Editing an antibody against a Kribbella SseB-like protein

The target is a type III secretion system SseB-like protein from Kribbella, or possibly one domain of it. The site lies mostly on strands and adjoining loops, where charged side chains sit among hydrophobic ones.

Target sequence: MSEYLVAPMEEPDWVVSAEELAAALRERWPLARVGLGAVEGSSMLLEALIPLQPAPRELGVALSGTGQAVTLEPADLEAAAEFAVWFAGTLLPGRGIHLIEPGSMRSVEIVAGVSADEVRAGLT

The starting binder is an antibody Fv: VH: QVQLQESGPGLVAPSQSLSITCTVSGFSLDYSWVNWVRQPPGKGLEWLGMIRSRGGTEYNSALKSRLSISKDNSKSQVFLKMNSLHTDDTARYYCARDTAVQGYYWGQGTTVTVSS VL: DIVLTQSPASLSASVGETVTITCRASGNVGDELAWYQQKQGKSPQLLVYYADNLEDGVPSRFSGSGSGTQYSLKINSLQPDDFGSYYCQHFYDGYTFGGGTKLEIK

This is the structural model for those sequences.
Amino acid sequence: MSEYLVAPMEEPDWVVSAEELAAALRERWPLARVGLGAVEGSSMLLEALIPLQPAPRELGVALSGTGQAVTLEPADLEAAAEFAVWFAGTLLPGRGIHLIEPGSMRSVEIVAGVSADEVRAGLT
Amino acid sequence: QVQLQESGPGLVAPSQSLSITCTVSGFSLDYSWVNWVRQPPGKGLEWLGMIRSRGGTEYNSALKSRLSISKDNSKSQVFLKMNSLHTDDTARYYCARDTAVQGYYWGQGTTVTVSS
Amino acid sequence: DIVLTQSPASLSASVGETVTITCRASGNVGDELAWYQQKQGKSPQLLVYYADNLEDGVPSRFSGSGSGTQYSLKINSLQPDDFGSYYCQHFYDGYTFGGGTKLEIK
């Protein structure tokens, strides 16, 4: 299992609403578990657990307290790339964000029209 | 070989506090959500609350003022604490791993009796 | 919290009969509903998840159906091993259980 970060490389002028992300997650992944709001013991605005095929693959999603970064853990690269493209296109169209591999600090910019396969290739 | 094992005090006096430990193996608490459920003798299942992988908690609203769930990921343990016990808190207490597709993997449960 | 109301609370039936247990939610649970079987003295066992998906190893005589606020568990050709209690649970907002249905075999 790996960890990925979806975040801007420069100071953003936007904040992702936890409520909007929750609604979008449930629409895209109807089987997801989604927990909203700042909660005791956590600074995250949202946590989600998304079951993937084939079982028991999972994608863990956490929206930071600032609403400006998402941690993907557990994740594989395929799931992380698909999430990053979907997230950028759905919630931050036309905004500069990257999929980042924290251990190596390698990153790929999520540009308009990019495919998940292209993003995955950029981190291979 | 997901396993969850509850350990509790067995017998507790009214007005005291209950502490139960869930020790897990075969999965990581860093990536998993864990729920607590109880069942009074001869009665149905009651969801108590949960702790998410990043430490966020959620509680049954009827019991929230008396409950606390915490964990220690390095020890593979989840903790349930319930204050101000009444005799009707007598129940079998379960911890369960949430799997988003397949429901829960359940522990065997531990019985707690609240009696003078 | 969403309240789940199960019906009936208890049911007696003979081997070979077909029974249906219902679960009504006080609000839409988005098909995030599971069914469990609990035999006396044992932990609950998952039968159906996401309203109508049968858990691996569960006999095909079990089936789930429903959507929105109305859900059912059907057991065809009842076997002696099917007696026990049945619970629905939702995962939409909180994770509450229905009140249960006790199935007794005549």

All structures and binding outcomes here are predictions from modeled complexes, not measurements. Numbering runs sequentially along each chain, and binder residues are labeled heavy or light.

At the start, heavy Arg52, Ser53, Arg54 and Gly56 in CDR-H2 gather around target Glu47, while heavy Trp33, heavy Asp98 and light Phe91 meet target Arg33. Each step edits the template, the best design so far, and is judged against it.

Step 1 changes heavy Ser53 to Leu and light Tyr92 to Asn. This variant is one to drop, predicted to bind far worse. The serine hydrogen-bonds to target Glu47, and the tyrosine, in CDR-L3, has a backbone hydrogen bond to target Arg26. Leucine has no hydroxyl to offer, which may matter, but the variant cannot be placed reliably enough to tell.

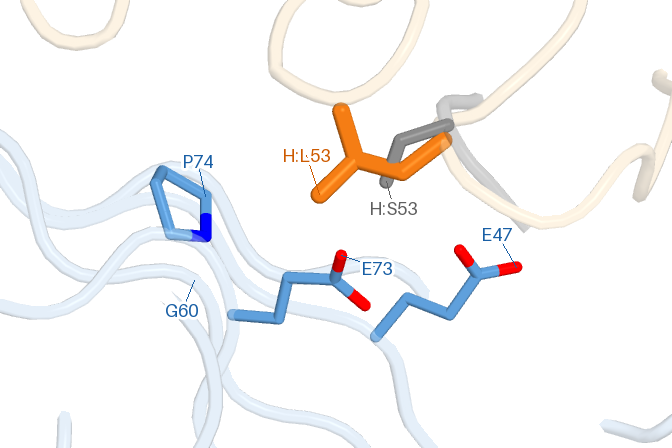
Heavy Ser53 to Leu near target Glu47 and Glu73, with the old side chain gray, the new one orange and target residues blue. The close-ups each come from a single predicted structure, whose polar contacts are dashed; the discussion ignores those that don't recur across predictions.

Step 2 changes heavy Arg52 to Lys and heavy Asp98 to Val. The change seems to hurt predicted binding badly. In the template, the arginine forms a salt bridge with target Glu47, and the aspartate, in CDR-H3, forms one with target Arg33. No dependable complex emerges, so neither edit can be singled out.

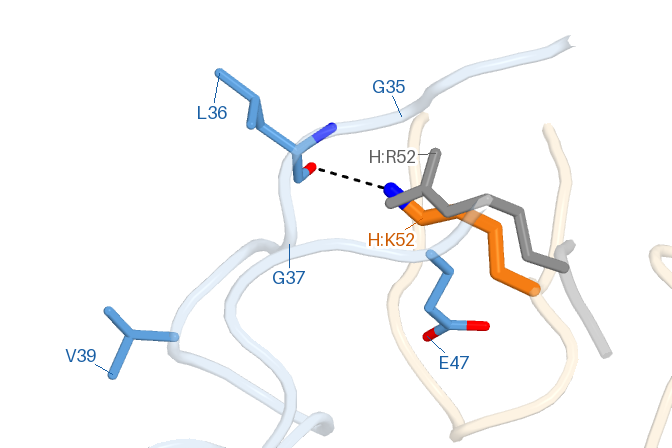
Heavy Arg52 to Lys near target Gly35, Leu36 and Glu47.

Step 3 changes heavy Arg54 to Lys. The modeled interface is plausibly more stable, and this becomes the template. Lysine keeps the salt bridge to target Glu73 and the contacts with target Met44 and Glu47, but leaves target Thr71. Among other shifts, heavy Thr99 gains a backbone hydrogen bond to target Arg33, and heavy Ala100 trades that arginine for target Leu49. A slimmer cation may let the loops settle better.

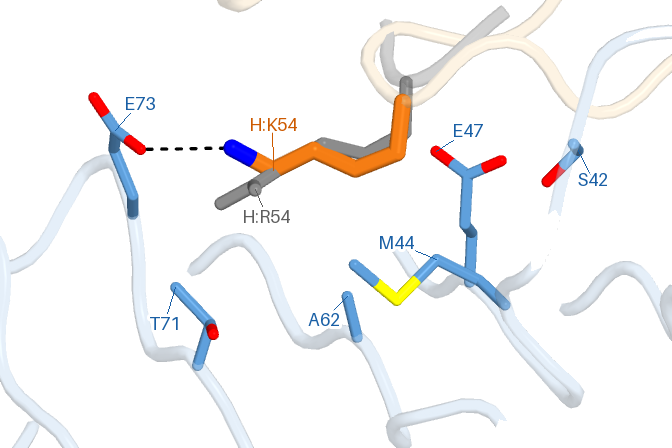
Heavy Arg54 to Lys near target Met44, Glu47, Thr71 and Glu73.

Step 4 changes heavy Gln102 to Glu and light Glu32 to Asp. The substitutions enhance predicted affinity, and both carry forward. Heavy Glu102 grazes target Arg33, whereas the glutamine had no lasting contact. Light Asp32, in CDR-L1, retains the salt bridge to that arginine but releases target Leu31. Added negative charge or a better-fitting short acid could explain the gain.

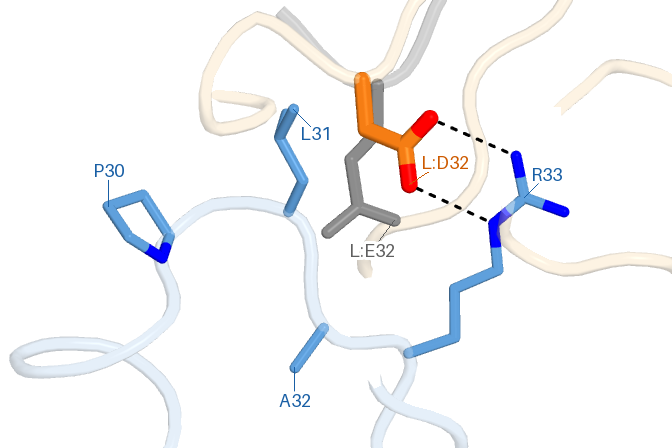
Light Glu32 to Asp near target Leu31 and Arg33.

Step 5 changes heavy Tyr31 to Ile and light Gly94 to Pro. This variant is a keeper, predicted to bind better. Isoleucine, in CDR-H1, rests against target Glu73 and Pro74 as tyrosine did. Light position 94 has no steady contact either way, and light Tyr92 loses its backbone hydrogen bond to target Arg26. The contacts do not explain the gain, though proline may stiffen CDR-L3.

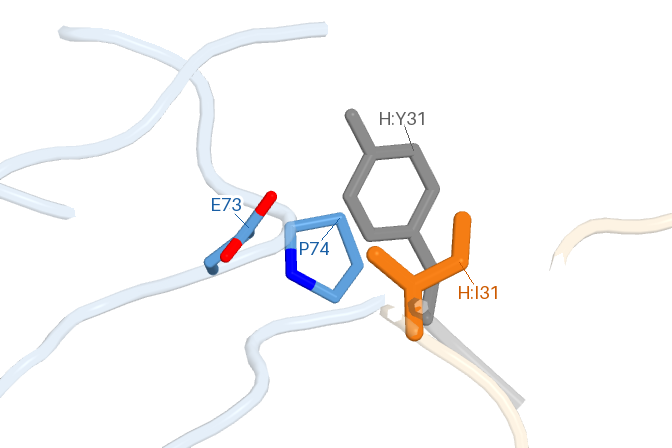
Heavy Tyr31 to Ile near target Glu73 and Pro74.

Step 6 changes heavy Thr99 to Trp and heavy Val101 to Gln, both in CDR-H3. The change seems to do next to nothing for predicted binding, so the template stays. Tryptophan preserves the backbone hydrogen bond to target Arg33. Glutamine still meets target Pro51 and Pro56, adds target Ala55, and hydrogen-bonds to the backbone of target Leu52 and Arg57. Those bonds may only repay the cost of stripping water from polar groups.

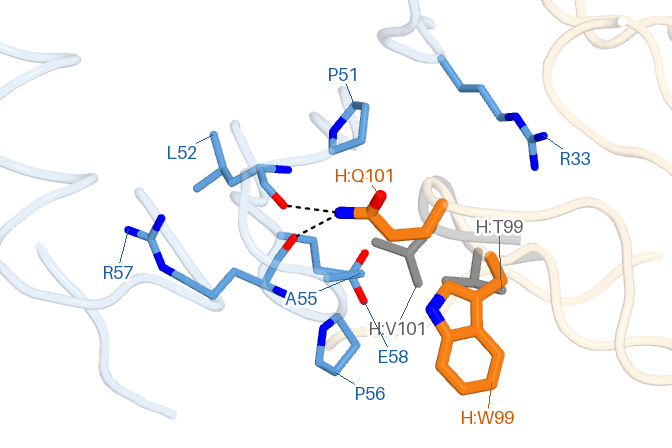
Heavy Val101 to Gln and Thr99 to Trp near target Arg33, Pro51, Leu52 and Arg57.

Step 7 changes heavy Arg52 to Lys and light Asp32 to Glu. The modeled interface is plausibly far less stable. Lysine stays against target Glu47 but exchanges contact with target Gly35 for a hydrogen bond to the backbone of target Leu36. Glutamate keeps the bridge to target Arg33 and regains target Leu31. Both charges are conserved, so shape or reach probably matters at one or both positions.

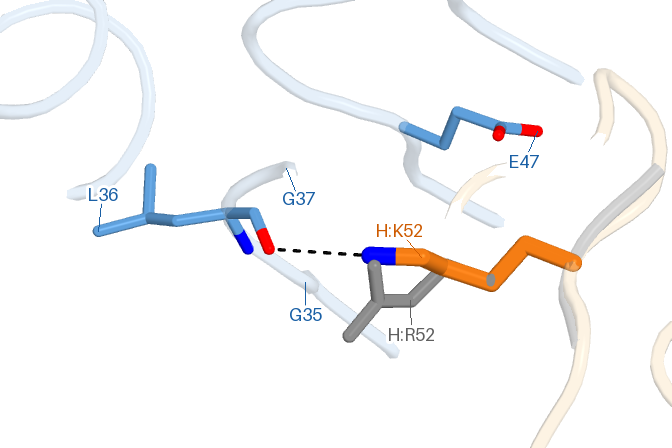
Heavy Arg52 to Lys beside target Gly35, Leu36, Gly37 and Glu47.

Step 8 changes heavy Ser53 to Lys and light Tyr92 to Trp. The substitutions sharply reduce predicted affinity. Lysine gives up serine's hydrogen bonds to target Glu47 and bonds instead to the backbone of target Glu73, while heavy Ile31 loses target Glu73 and Pro74. Tryptophan lies against target Arg26 as tyrosine did, so the long lysine looks the likelier cause.

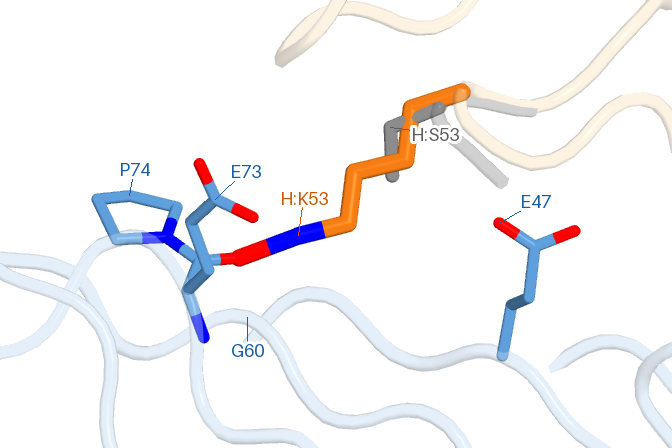
Heavy Ser53 to Lys near target Glu47, Glu73 and Pro74.

Step 9 changes heavy Arg52 to Ser and heavy Ala100 to Tyr. The variant is dropped, with far worse binding expected. The arginine lies along target Gly35 and Glu47, and the alanine against target Leu49 and Pro51. Serine may be too short and tyrosine too bulky, but the new complex is too uncertain to show this.

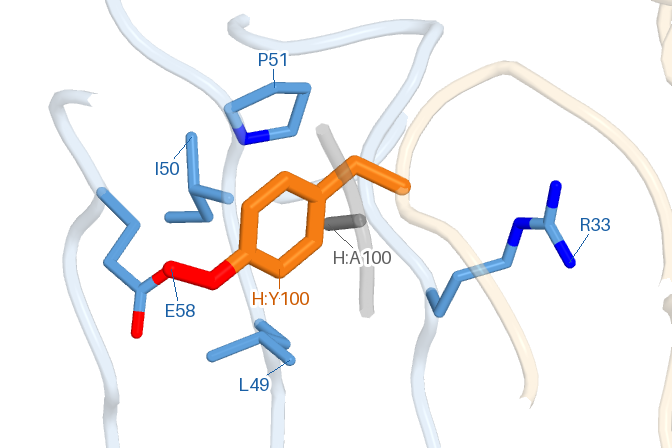
Heavy Ala100 to Tyr near target Leu49, Ile50 and Pro51.

Step 10 changes light Phe91 to Tyr and light Tyr92 to Leu. The change seems to hurt modeled binding greatly. The ring at light position 91 still meets target Arg33, but leucine leaves target Arg26 and only brushes target Ala32. Light Asp32 also loses its bridge to target Arg33, and light Tyr50 its contact with target Pro51, suggesting that the disturbance spreads beyond CDR-L3.

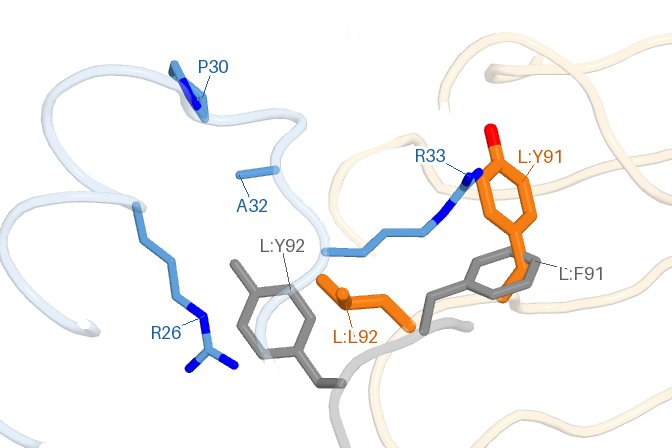
Light Tyr92 to Leu and Phe91 to Tyr near target Arg26, Ala32 and Arg33.

Step 11 changes heavy Lys54 to Ile and light Phe91 to Glu. The computed interface is plausibly much less stable. Isoleucine holds target Met44 and Glu47 but cannot bridge to target Glu73, and heavy Ser53 loses a hydrogen bond to target Glu47. Glutamate stays against target Arg33 and adds a salt bridge, apparently too little to offset those losses and the missing ring.

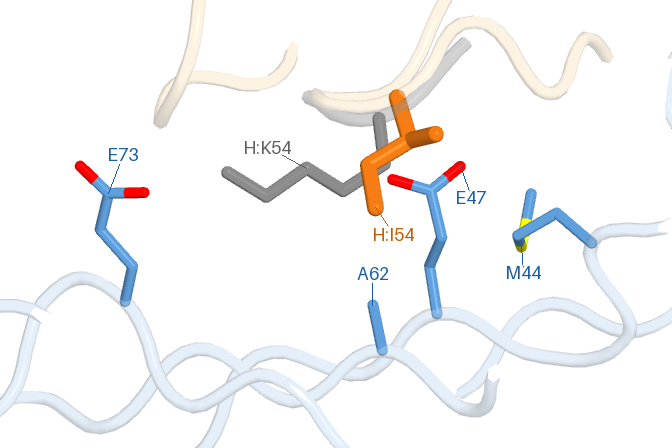
Heavy Lys54 to Ile near target Met44, Glu47 and Glu73.

Step 12 changes heavy Val101 to Ile and light Asp32 to Glu. The substitutions reduce predicted affinity. Isoleucine keeps target Pro56 but shifts from target Pro51 to Glu58. Glutamate bridges to target Arg26 as well as Arg33 and touches target Leu31. The extra contacts do not explain a loss, though with steps 4 and 7 the result suggests that the shorter acid fits better.

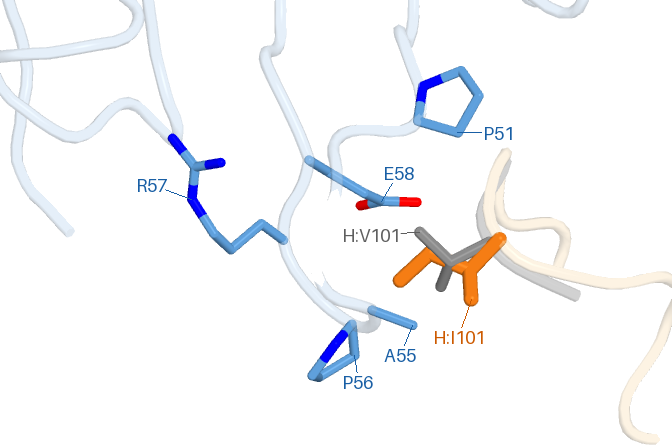
Heavy Val101 to Ile near target Pro51, Pro56 and Glu58.

Step 13 changes heavy Asp98 to Val and heavy Tyr104 to Phe, both in CDR-H3. This variant is predicted to bind better and is kept as the template. Valine gives up the bridge to target Arg33, only skimming it and target Leu49, and heavy Val101 loses target Pro51. Neither ring at heavy position 104 holds a contact. However, light Asp32 and Tyr50 now press against target Arg33, which may compensate. The same valine appeared in step 2, so that loss more likely came from replacing heavy Arg52.

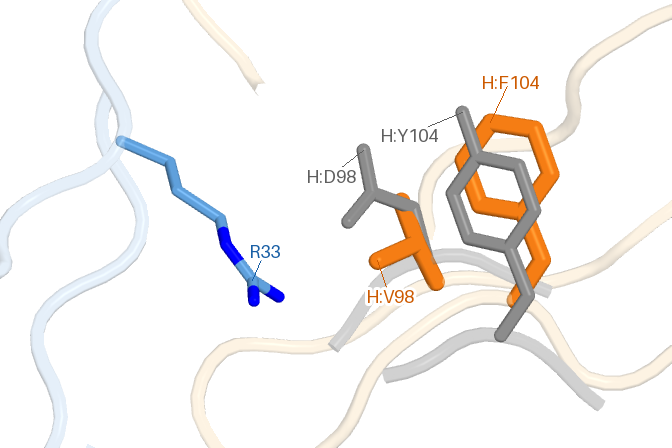
Heavy Asp98 to Val and Tyr104 to Phe, with target Arg33.

Step 14 changes heavy Ala100 to Val. The change seems to hurt predicted binding. Both residues meet target Leu49, Ile50 and Pro51, but valine merely leans on target Glu58, where alanine had a backbone hydrogen bond. The branched side chain probably pushes the backbone out of position.

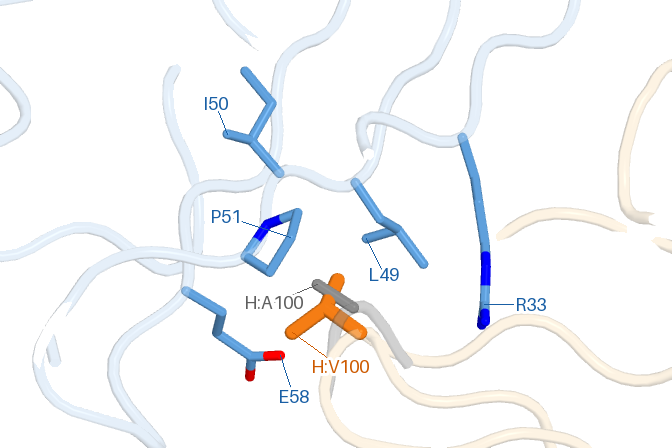
Heavy Ala100 to Val near target Leu49, Pro51 and Glu58.

Step 15 changes heavy Gly55 to Arg and light Phe91 to Tyr. The modeled interface is plausibly far less stable. The CDR-H2 arginine, like glycine, hardly reaches target Glu47. Tyrosine remains on target Arg33, but light Asp32 and Tyr50 lose their hold on it. The light Asp32 bridge also broke in step 10, which casts suspicion on the added hydroxyl, though it is never tested alone.

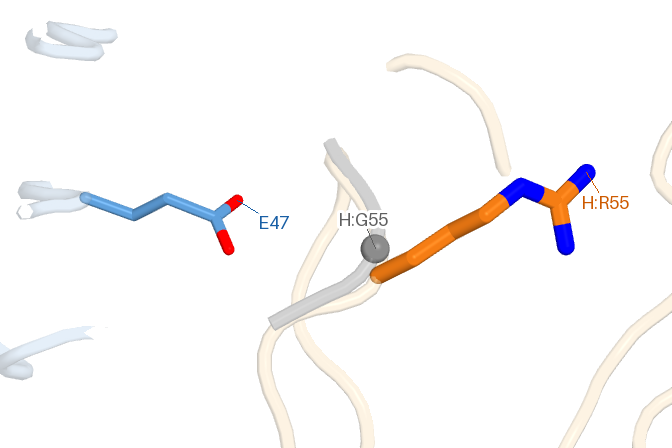
Heavy Gly55 to Arg near target Glu47.

The best design is the template from step 13, predicted to bind far better than the start. It carries heavy Ile31, Lys54, Val98, Glu102 and Phe104, with light Asp32 and Pro94.

Final sequence: VH: QVQLQESGPGLVAPSQSLSITCTVSGFSLDISWVNWVRQPPGKGLEWLGMIRSKGGTEYNSALKSRLSISKDNSKSQVFLKMNSLHTDDTARYYCARVTAVEGFYWGQGTTVTVSS VL: DIVLTQSPASLSASVGETVTITCRASGNVGDDLAWYQQKQGKSPQLLVYYADNLEDGVPSRFSGSGSGTQYSLKINSLQPDDFGSYYCQHFYDPYTFGGGTKLEIK

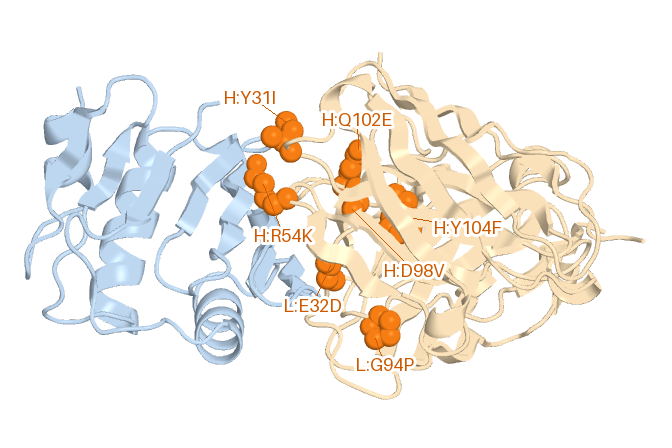
The final complex, with the target pale blue, the binder pale orange and side chains that differ from the start as orange spheres.

The predictions favor a binder organized around target Glu47 and Arg33. Near target Glu47, they favor arginine at heavy 52, a small hydrogen-bonding serine at heavy 53, and lysine at heavy 54 to pair with target Glu73. Around target Arg33, they favor a short acid at light 32 among the rings of heavy Trp33, light Tyr50 and light Phe91. Heavy 100 does best as a small alanine against target Leu49 to Pro51, while heavy Ile31 covers target Pro74 and light Tyr92 meets target Arg26.

The same predictions argue against bulk at heavy 100 and, less certainly because the edits are paired, against replacing heavy Arg52, enlarging heavy Ser53, neutralizing heavy Lys54, lengthening light Asp32 or making light Phe91 more polar. They favor preserving this close fit over simply adding hydrogen bonds or salt bridges.